The target was a DUF6892 domain-containing protein from Pseudonocardiaceae.

Target sequence: MSQPIPFTDTNFKLAVVQELMYNQDLLPEFDLREYAAQQGFTYDAGSVEAVPEALAYFEALEVPVELADKITEIEMDGGNEIYLEIAPNWDGEDGLFDVDEFADLRHFPNLKSMTLLYTGNEEALETLRARGIEADWL

Starting binder sequence: SEPRESILYLIDQLKNNKGITKYELKKEFKRYEAENDDLEEWIKVIQELAAEYPDDPDVQKFLRMLLGYTKYIARRRKLQ

Modelled complex:
Amino acid sequence: MSQPIPFTDTNFKLAVVQELMYNQDLLPEFDLREYAAQQGFTYDAGSVEAVPEALAYFEALEVPVELADKITEIEMDGGNEIYLEIAPNWDGEDGLFDVDEFADLRHFPNLKSMTLLYTGNEEALETLRARGIEADWL
Amino acid sequence: SEPRESILYLIDQLKNNKGITKYELKKEFKRYEAENDDLEEWIKVIQELAAEYPDDPDVQKFLRMLLGYTKYIARRRKLQ
Repeated sequence: MSQPIPFTDTNFKLAVVQELMYNQDLLPEFDLREYAAQQGFTYDAGSVEAVPEALAYFEALEVPVELADKITEIEMDGGNEIYLEIAPNWDGEDGLFDVDEFADLRHFPNLKSMTLLYTGNEEALETLRARGIEADWL
Repeated sequence: SEPRESILYLIDQLKNNKGITKYELKKEFKRYEAENDDLEEWIKVIQELAAEYPDDPDVQKFLRMLLGYTKYIARRRKLQ
């Protein structure tokens, strides 16, 4: 029985799950259309806001601690599949997926590089760089 | 890079190259777009190509990914 990584920030978790599930294929892929059909709900395929059932899926998803060492790079960009599975027509006009908390960095000893969605919070970049992580806005 | 030719090449790789991942193709796209930053043309071409593959869900998901990336960058530039 593997233990889950105890994430404290949902948006940080989403960026990690993008890397593991969609970029590295280390978790079974979530597909909103398939999930909605399986669970019996409908959703607005043009939604710029989060589909609640999709967000709840990722909030509940357990990521085994054994996968933490696979994270060497996190890229938060507008084309990330996870963002578009949660908010099918998300266009980046709001801070829906912004990350401003980095306590979860403690779980990822091999993380070398992060690209962040732009918030203007230069303190975020300073925090990451103080930890030896190459960090830039997207 | 010419946007239509570049994206058609990436679609061909997605469909026919078993050894390449969507992530690798996304990185290649970022390189093409860095060489030609006419973001509105990229958006237009991505949308035109999406209409040309209406029954291919893998291509549709791939183009959605490229569109999301490009639209976000275009919006960020307007906010600067």

Every structure and binding outcome here came from prediction, and none was measured.

The first candidate changed the binder's tyrosine 23 to isoleucine and tyrosine 69 to tryptophan. Its affinity was estimated to be lower than that of the starting design, which remained the running best. Isoleucine still lay against the target's Asn23 but, having no hydroxyl, gave up the tyrosine's hydrogen bonds to Glu73 and Glu75. Trp69 kept its contact with the target's Asp77 and added Leu138. The lost hydrogen bonds may have outweighed that gain.

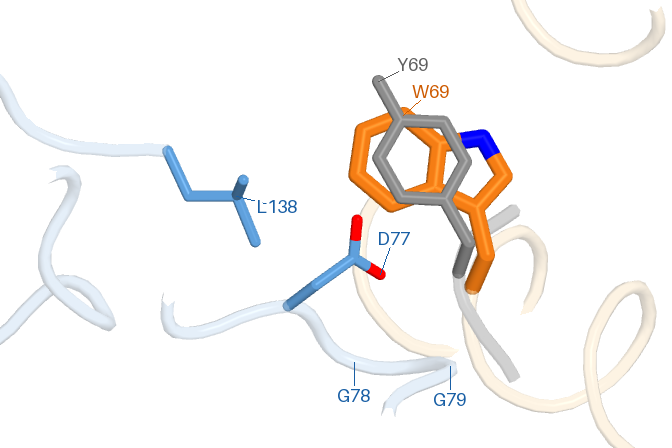
Tyrosine 69 to tryptophan, with the old side chain in gray, the new one in orange, and the target's Asp77 and Leu138 in blue. Only one of the repeated predictions is pictured each time, with dashes for its possible hydrogen bonds; the text follows the consensus of the predictions, so the two can differ.

When we introduced arginine 75 to lysine, predicted binding held about steady, and the running best stayed. In the binder's fourth helix, the arginine had formed salt bridges with Asp91 and Glu93 on a target loop. Lysine traded these for a hydrogen bond to the backbone of Gly92, perhaps sufficing because it kept a positive charge near that acidic loop.

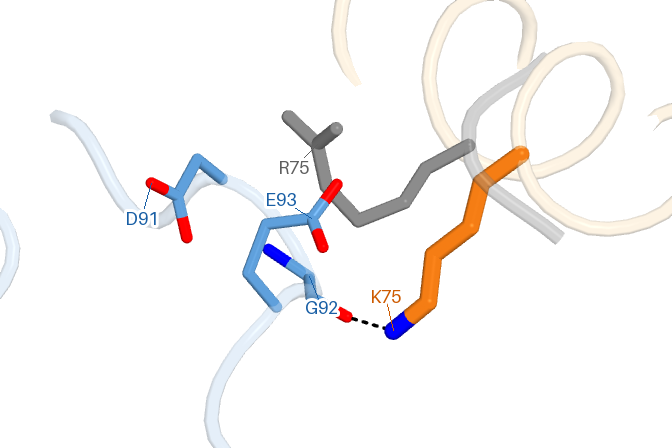
Arginine 75 to lysine, beside the target's Asp91, Gly92 and Glu93.

The next candidate, with lysine 30 to glutamine and lysine 78 to arginine, was predicted to be a stronger binder and became the running best. Gln30, in the second helix, only grazed the target's Asp77, where lysine had made a salt bridge. But position 78, previously without a lasting contact, now paired with the target's Glu93. The binder's Lys22 and Lys27 also gained salt bridges, to Glu29 and Glu75 respectively. The new pairings plausibly repaid the loss, although neither change was tested alone.

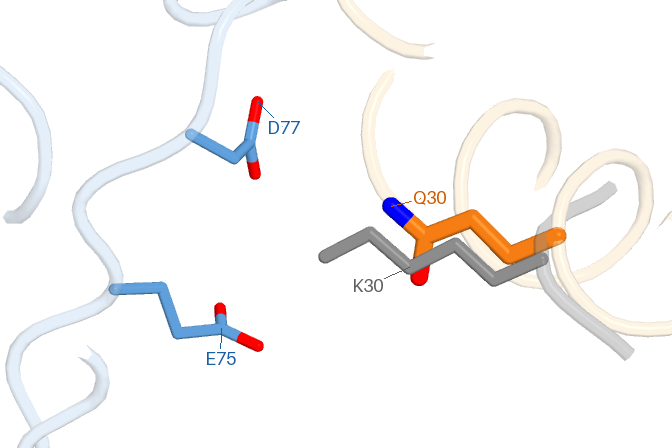
Lysine 30 to glutamine, near the target's Glu75 and Asp77.

Following lysine 61 to glycine and arginine 76 to glutamine, computed affinity turned out far lower. Gln76 settled against the target's Tyr118, whereas arginine had only brushed Trp137 and Leu138. The likelier trouble was at position 61, where glycine erased salt bridges to the target's Asp31 and Glu85 and may also have loosened the fourth helix.

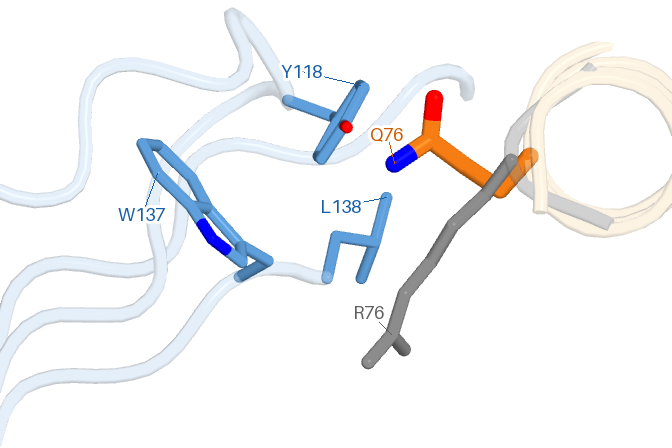
Arginine 76 to glutamine, with the target's Tyr118, Trp137 and Leu138.

With lysine 26 to arginine included, the binder was expected to underperform the running best. Lysine, in the second helix, had paired with the target's Asp77 and hydrogen bonded to Asn80. Arginine kept Asp77 and added Glu81 and Gly79, but lost Asn80, while the binder's Met65 slipped off Gly79. Its broader tip may have suited this spot less well, despite the extra salt bridge.

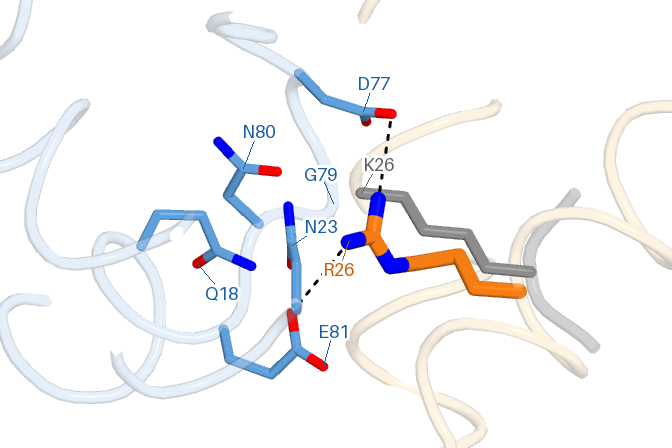
Lysine 26 to arginine, among the target's Asp77, Gly79, Asn80 and Glu81.

In the candidate with lysine 61 to threonine and tyrosine 69 to asparagine, the modelled hold on the target was much weaker. Threonine made neither of the lysine's salt bridges, and asparagine only skimmed the target's Asp77, Gly78 and Gly79, where the ring had rested on Asp77. Both replacements of Lys61 had now accompanied large declines, suggesting that its charge and reach mattered, though each had a companion change.

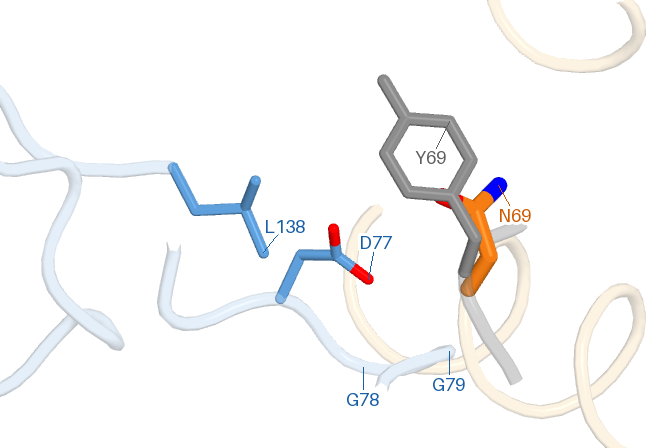
Tyrosine 69 to asparagine, facing the target's Asp77, Gly78 and Gly79.

For methionine 65 to arginine together with arginine 75 to glutamine, affinity was estimated to be far below that of the running best. Arg65 preserved methionine's contacts with the target's Gly79 and Glu81, adding a salt bridge to Glu81 and a hydrogen bond to Asn80. However, the binder's Lys26 lost its own bond to Asn80, and Gln75 lost the backbone bond to the target's Gly92. Removing a positive charge beside the acidic loop could have been costly, as could crowding Lys26.

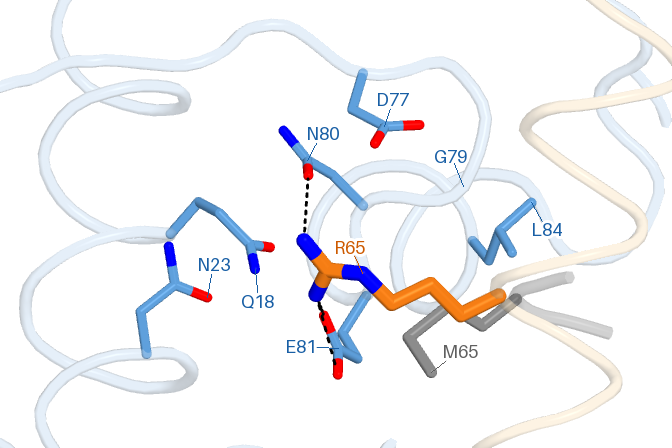
Methionine 65 to arginine, near the target's Gly79, Asn80, Glu81 and Leu84.

When lysine 22 to leucine and arginine 76 to lysine went into the running best, predicted binding declined. Lys76 engaged more closely than arginine had, lying against the target's Tyr118 and Leu138 and bonding to the latter's backbone. Leu22, though, gave up the salt bridge to the target's Glu29, and the binder's Tyr23 and Arg64 each lost a hydrogen bond. Those losses may have dominated.

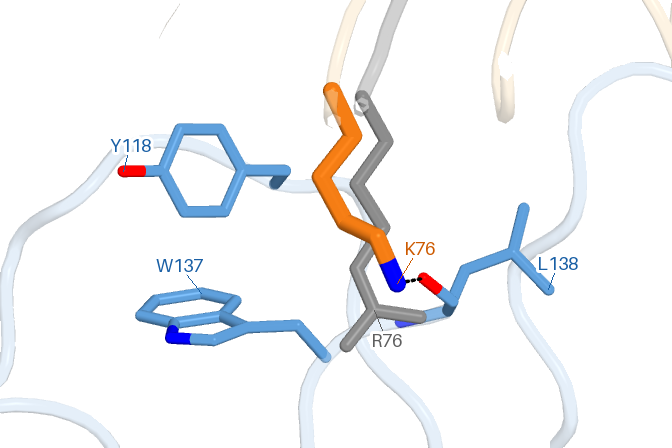
Arginine 76 to lysine, beside the target's Tyr118, Trp137 and Leu138.

The candidate pairing lysine 26 to arginine with proline 57 to leucine was modelled as a much weaker binder. This time Arg26 kept both Asp77 and Asn80 on the target while adding Glu81, so losing Asn80 could not be a general explanation for arginine's showing. Leu57 pressed against the target's Arg33, which proline had hardly reached. These contacts did not explain the drop, although the binder's Lys22 lost its salt bridge and Arg64 a hydrogen bond.

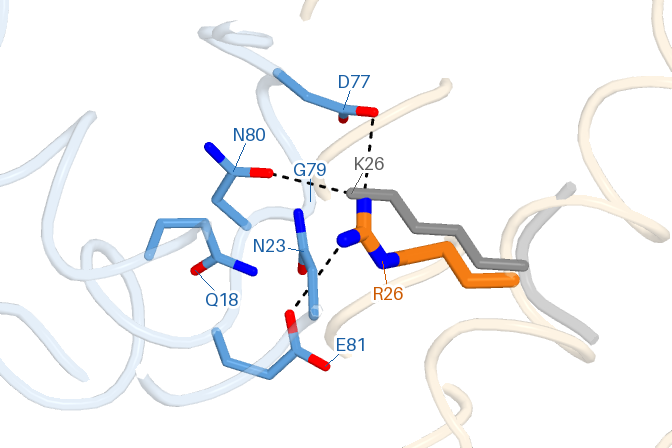
Lysine 26 to arginine, with the target's Asp77, Asn80 and Glu81.

After tyrosine 72 to tryptophan and leucine 79 to isoleucine, predicted affinity came out far lower. Trp72 touched the same target residues as tyrosine, namely Gly78, Trp90, Gly92, Leu117 and Leu138, but lost the hydrogen bond to the backbone of Tyr118. Ile79 lay on that tyrosine just as leucine had. The binder's Arg64 also lost its bonds to Leu84 and Glu85, so the larger ring may have disturbed how the fourth helix sat.

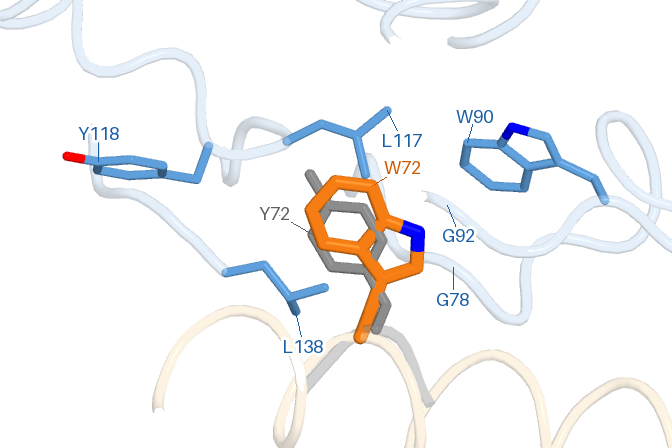
Tyrosine 72 to tryptophan, amid the target's Gly78, Trp90, Gly92, Leu117, Tyr118 and Leu138.

As long as it carried lysine 26 to serine, the binder was predicted to trail the running best. Serine, short and uncharged, kept neither the salt bridge to the target's Asp77 nor the hydrogen bond to Asn80. Since arginine had also fallen short, the site seemed to prefer lysine's particular combination of charge and shape.

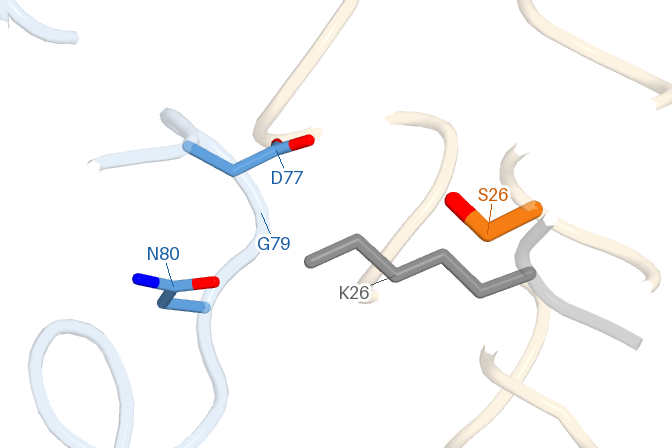
Lysine 26 to serine, near the target's Asp77, Gly79 and Asn80.

In the tyrosine 72 to leucine candidate, the computed hold on the target was stronger, and this became the running best. Leucine touched only the target's Gly78 and Gly92, giving up the ring's other contacts. Elsewhere, despite losses at the binder's Tyr23 and Arg64, Lys26 gained the target's Glu81, Met65 gained Leu84, and Tyr69 gained Leu138. A smaller side chain may have let the neighboring positions settle more comfortably.

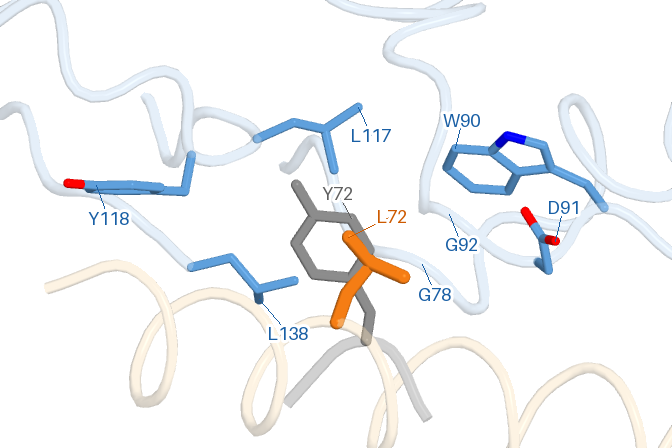
Tyrosine 72 to leucine, with the target's Gly78, Trp90, Gly92 and Tyr118.

We then tried arginine 75 to glutamine alone, and its affinity was estimated to be much lower than that of the new running best. Here arginine had bonded to the backbones of the target's Gly92 and Tyr118 and formed a salt bridge with Glu93. Glutamine retained only the Gly92 bond. This isolated change strengthened the case for a positive charge at position 75.

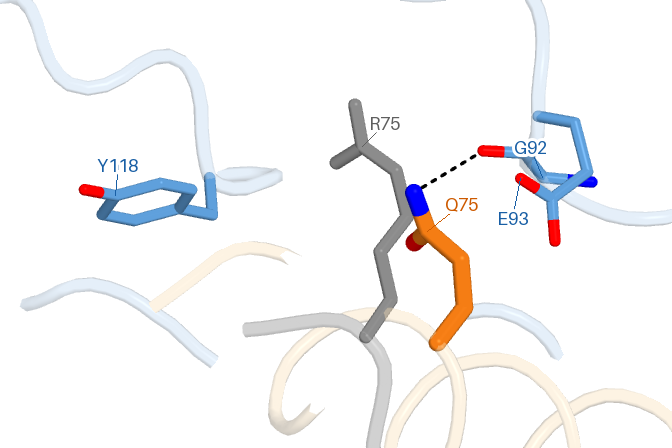
Arginine 75 to glutamine, beside the target's Gly92, Glu93 and Tyr118.

When arginine 75 to histidine was introduced instead, modelled binding declined. Histidine rested against the target's Glu93 without the salt bridge or either backbone bond. Being short and mostly neutral, it probably could not do what arginine, or earlier lysine, had done. The contacts left unclear why it cost less than glutamine.

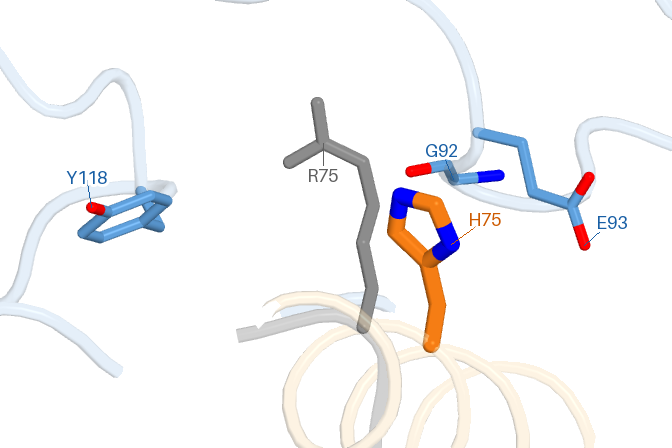
Arginine 75 to histidine, beside the target's Gly92, Glu93 and Tyr118.

The candidate with methionine 65 to isoleucine and leucine 72 to serine was predicted to bind more strongly, and took over as the running best. Isoleucine covered the target's Gly79, Glu81 and Leu84 just as methionine had, with a less flexible side chain. Serine exchanged leucine's packing for a hydrogen bond to the backbone of the target's Gly78. Either change, or both, could have offset the loss of the salt bridge between the binder's Lys26 and the target's Glu81.

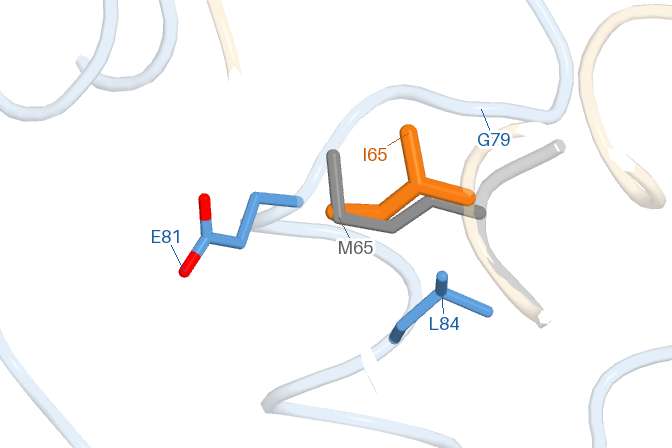
Methionine 65 to isoleucine, against the target's Gly79, Glu81 and Leu84.

Following leucine 79 to histidine, expected affinity turned out lower, and the running best stayed. Both side chains, at the end of the fourth helix, lay against the target's Tyr118, so the contacts offered no explanation. Perhaps that aromatic ring was better served by a nonpolar partner.

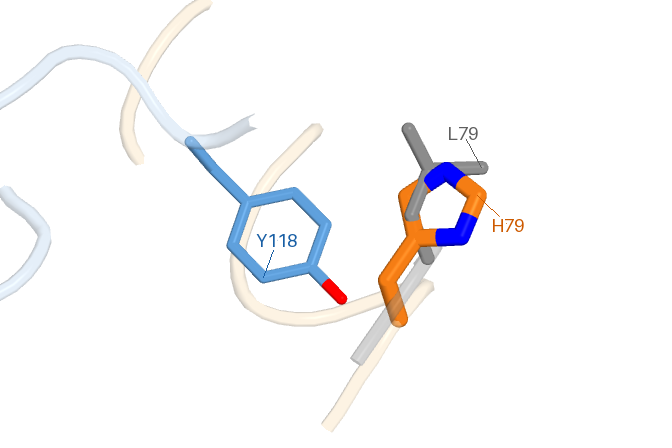
Leucine 79 to histidine, against the target's Tyr118.

The best design overall thus carried lysine 30 to glutamine, methionine 65 to isoleucine, tyrosine 72 to serine and lysine 78 to arginine. It was predicted to bind far better than the starting design, with a confidently modelled interface.

Final binder sequence: SEPRESILYLIDQLKNNKGITKYELKKEFQRYEAENDDLEEWIKVIQELAAEYPDDPDVQKFLRILLGYTKSIARRRRLQ

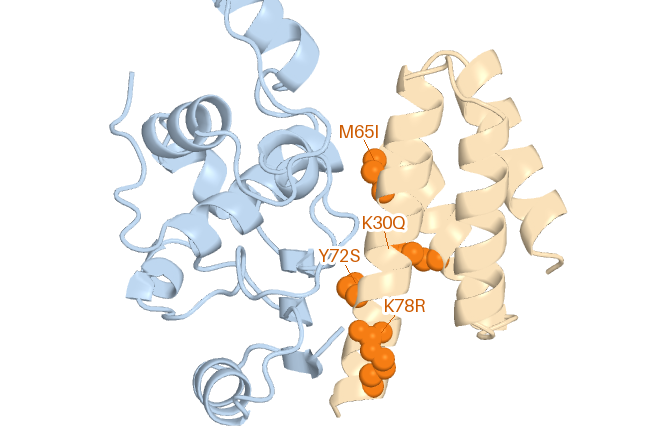
The whole final complex, with the target in pale blue, the binder in pale orange, and side chains that differ from the start as orange spheres.

Overall, the predictions favored two helices presenting positive charges to an acidic target. The clearest preferences were for the binder's Lys26, facing Asp77 and Asn80, and for a long, positive side chain at 75, facing Gly92 and Glu93. Evidence from paired changes also supported Lys61, facing Asp31 and Glu85, and Arg78, facing Glu93. Around these, the favored binder kept Tyr23 bonded to the target's Glu75, a nonpolar residue at 65 over Gly79 and Leu84, Tyr69 on Asp77, and Leu79 on Tyr118. Position 72, beside the target's Gly78, did best with something smaller than an aromatic ring. The predictions argued against bulk there, against removing the charge at 26, 61 or 75, and against assuming that an extra salt bridge, such as arginine made at 26, meant a better design.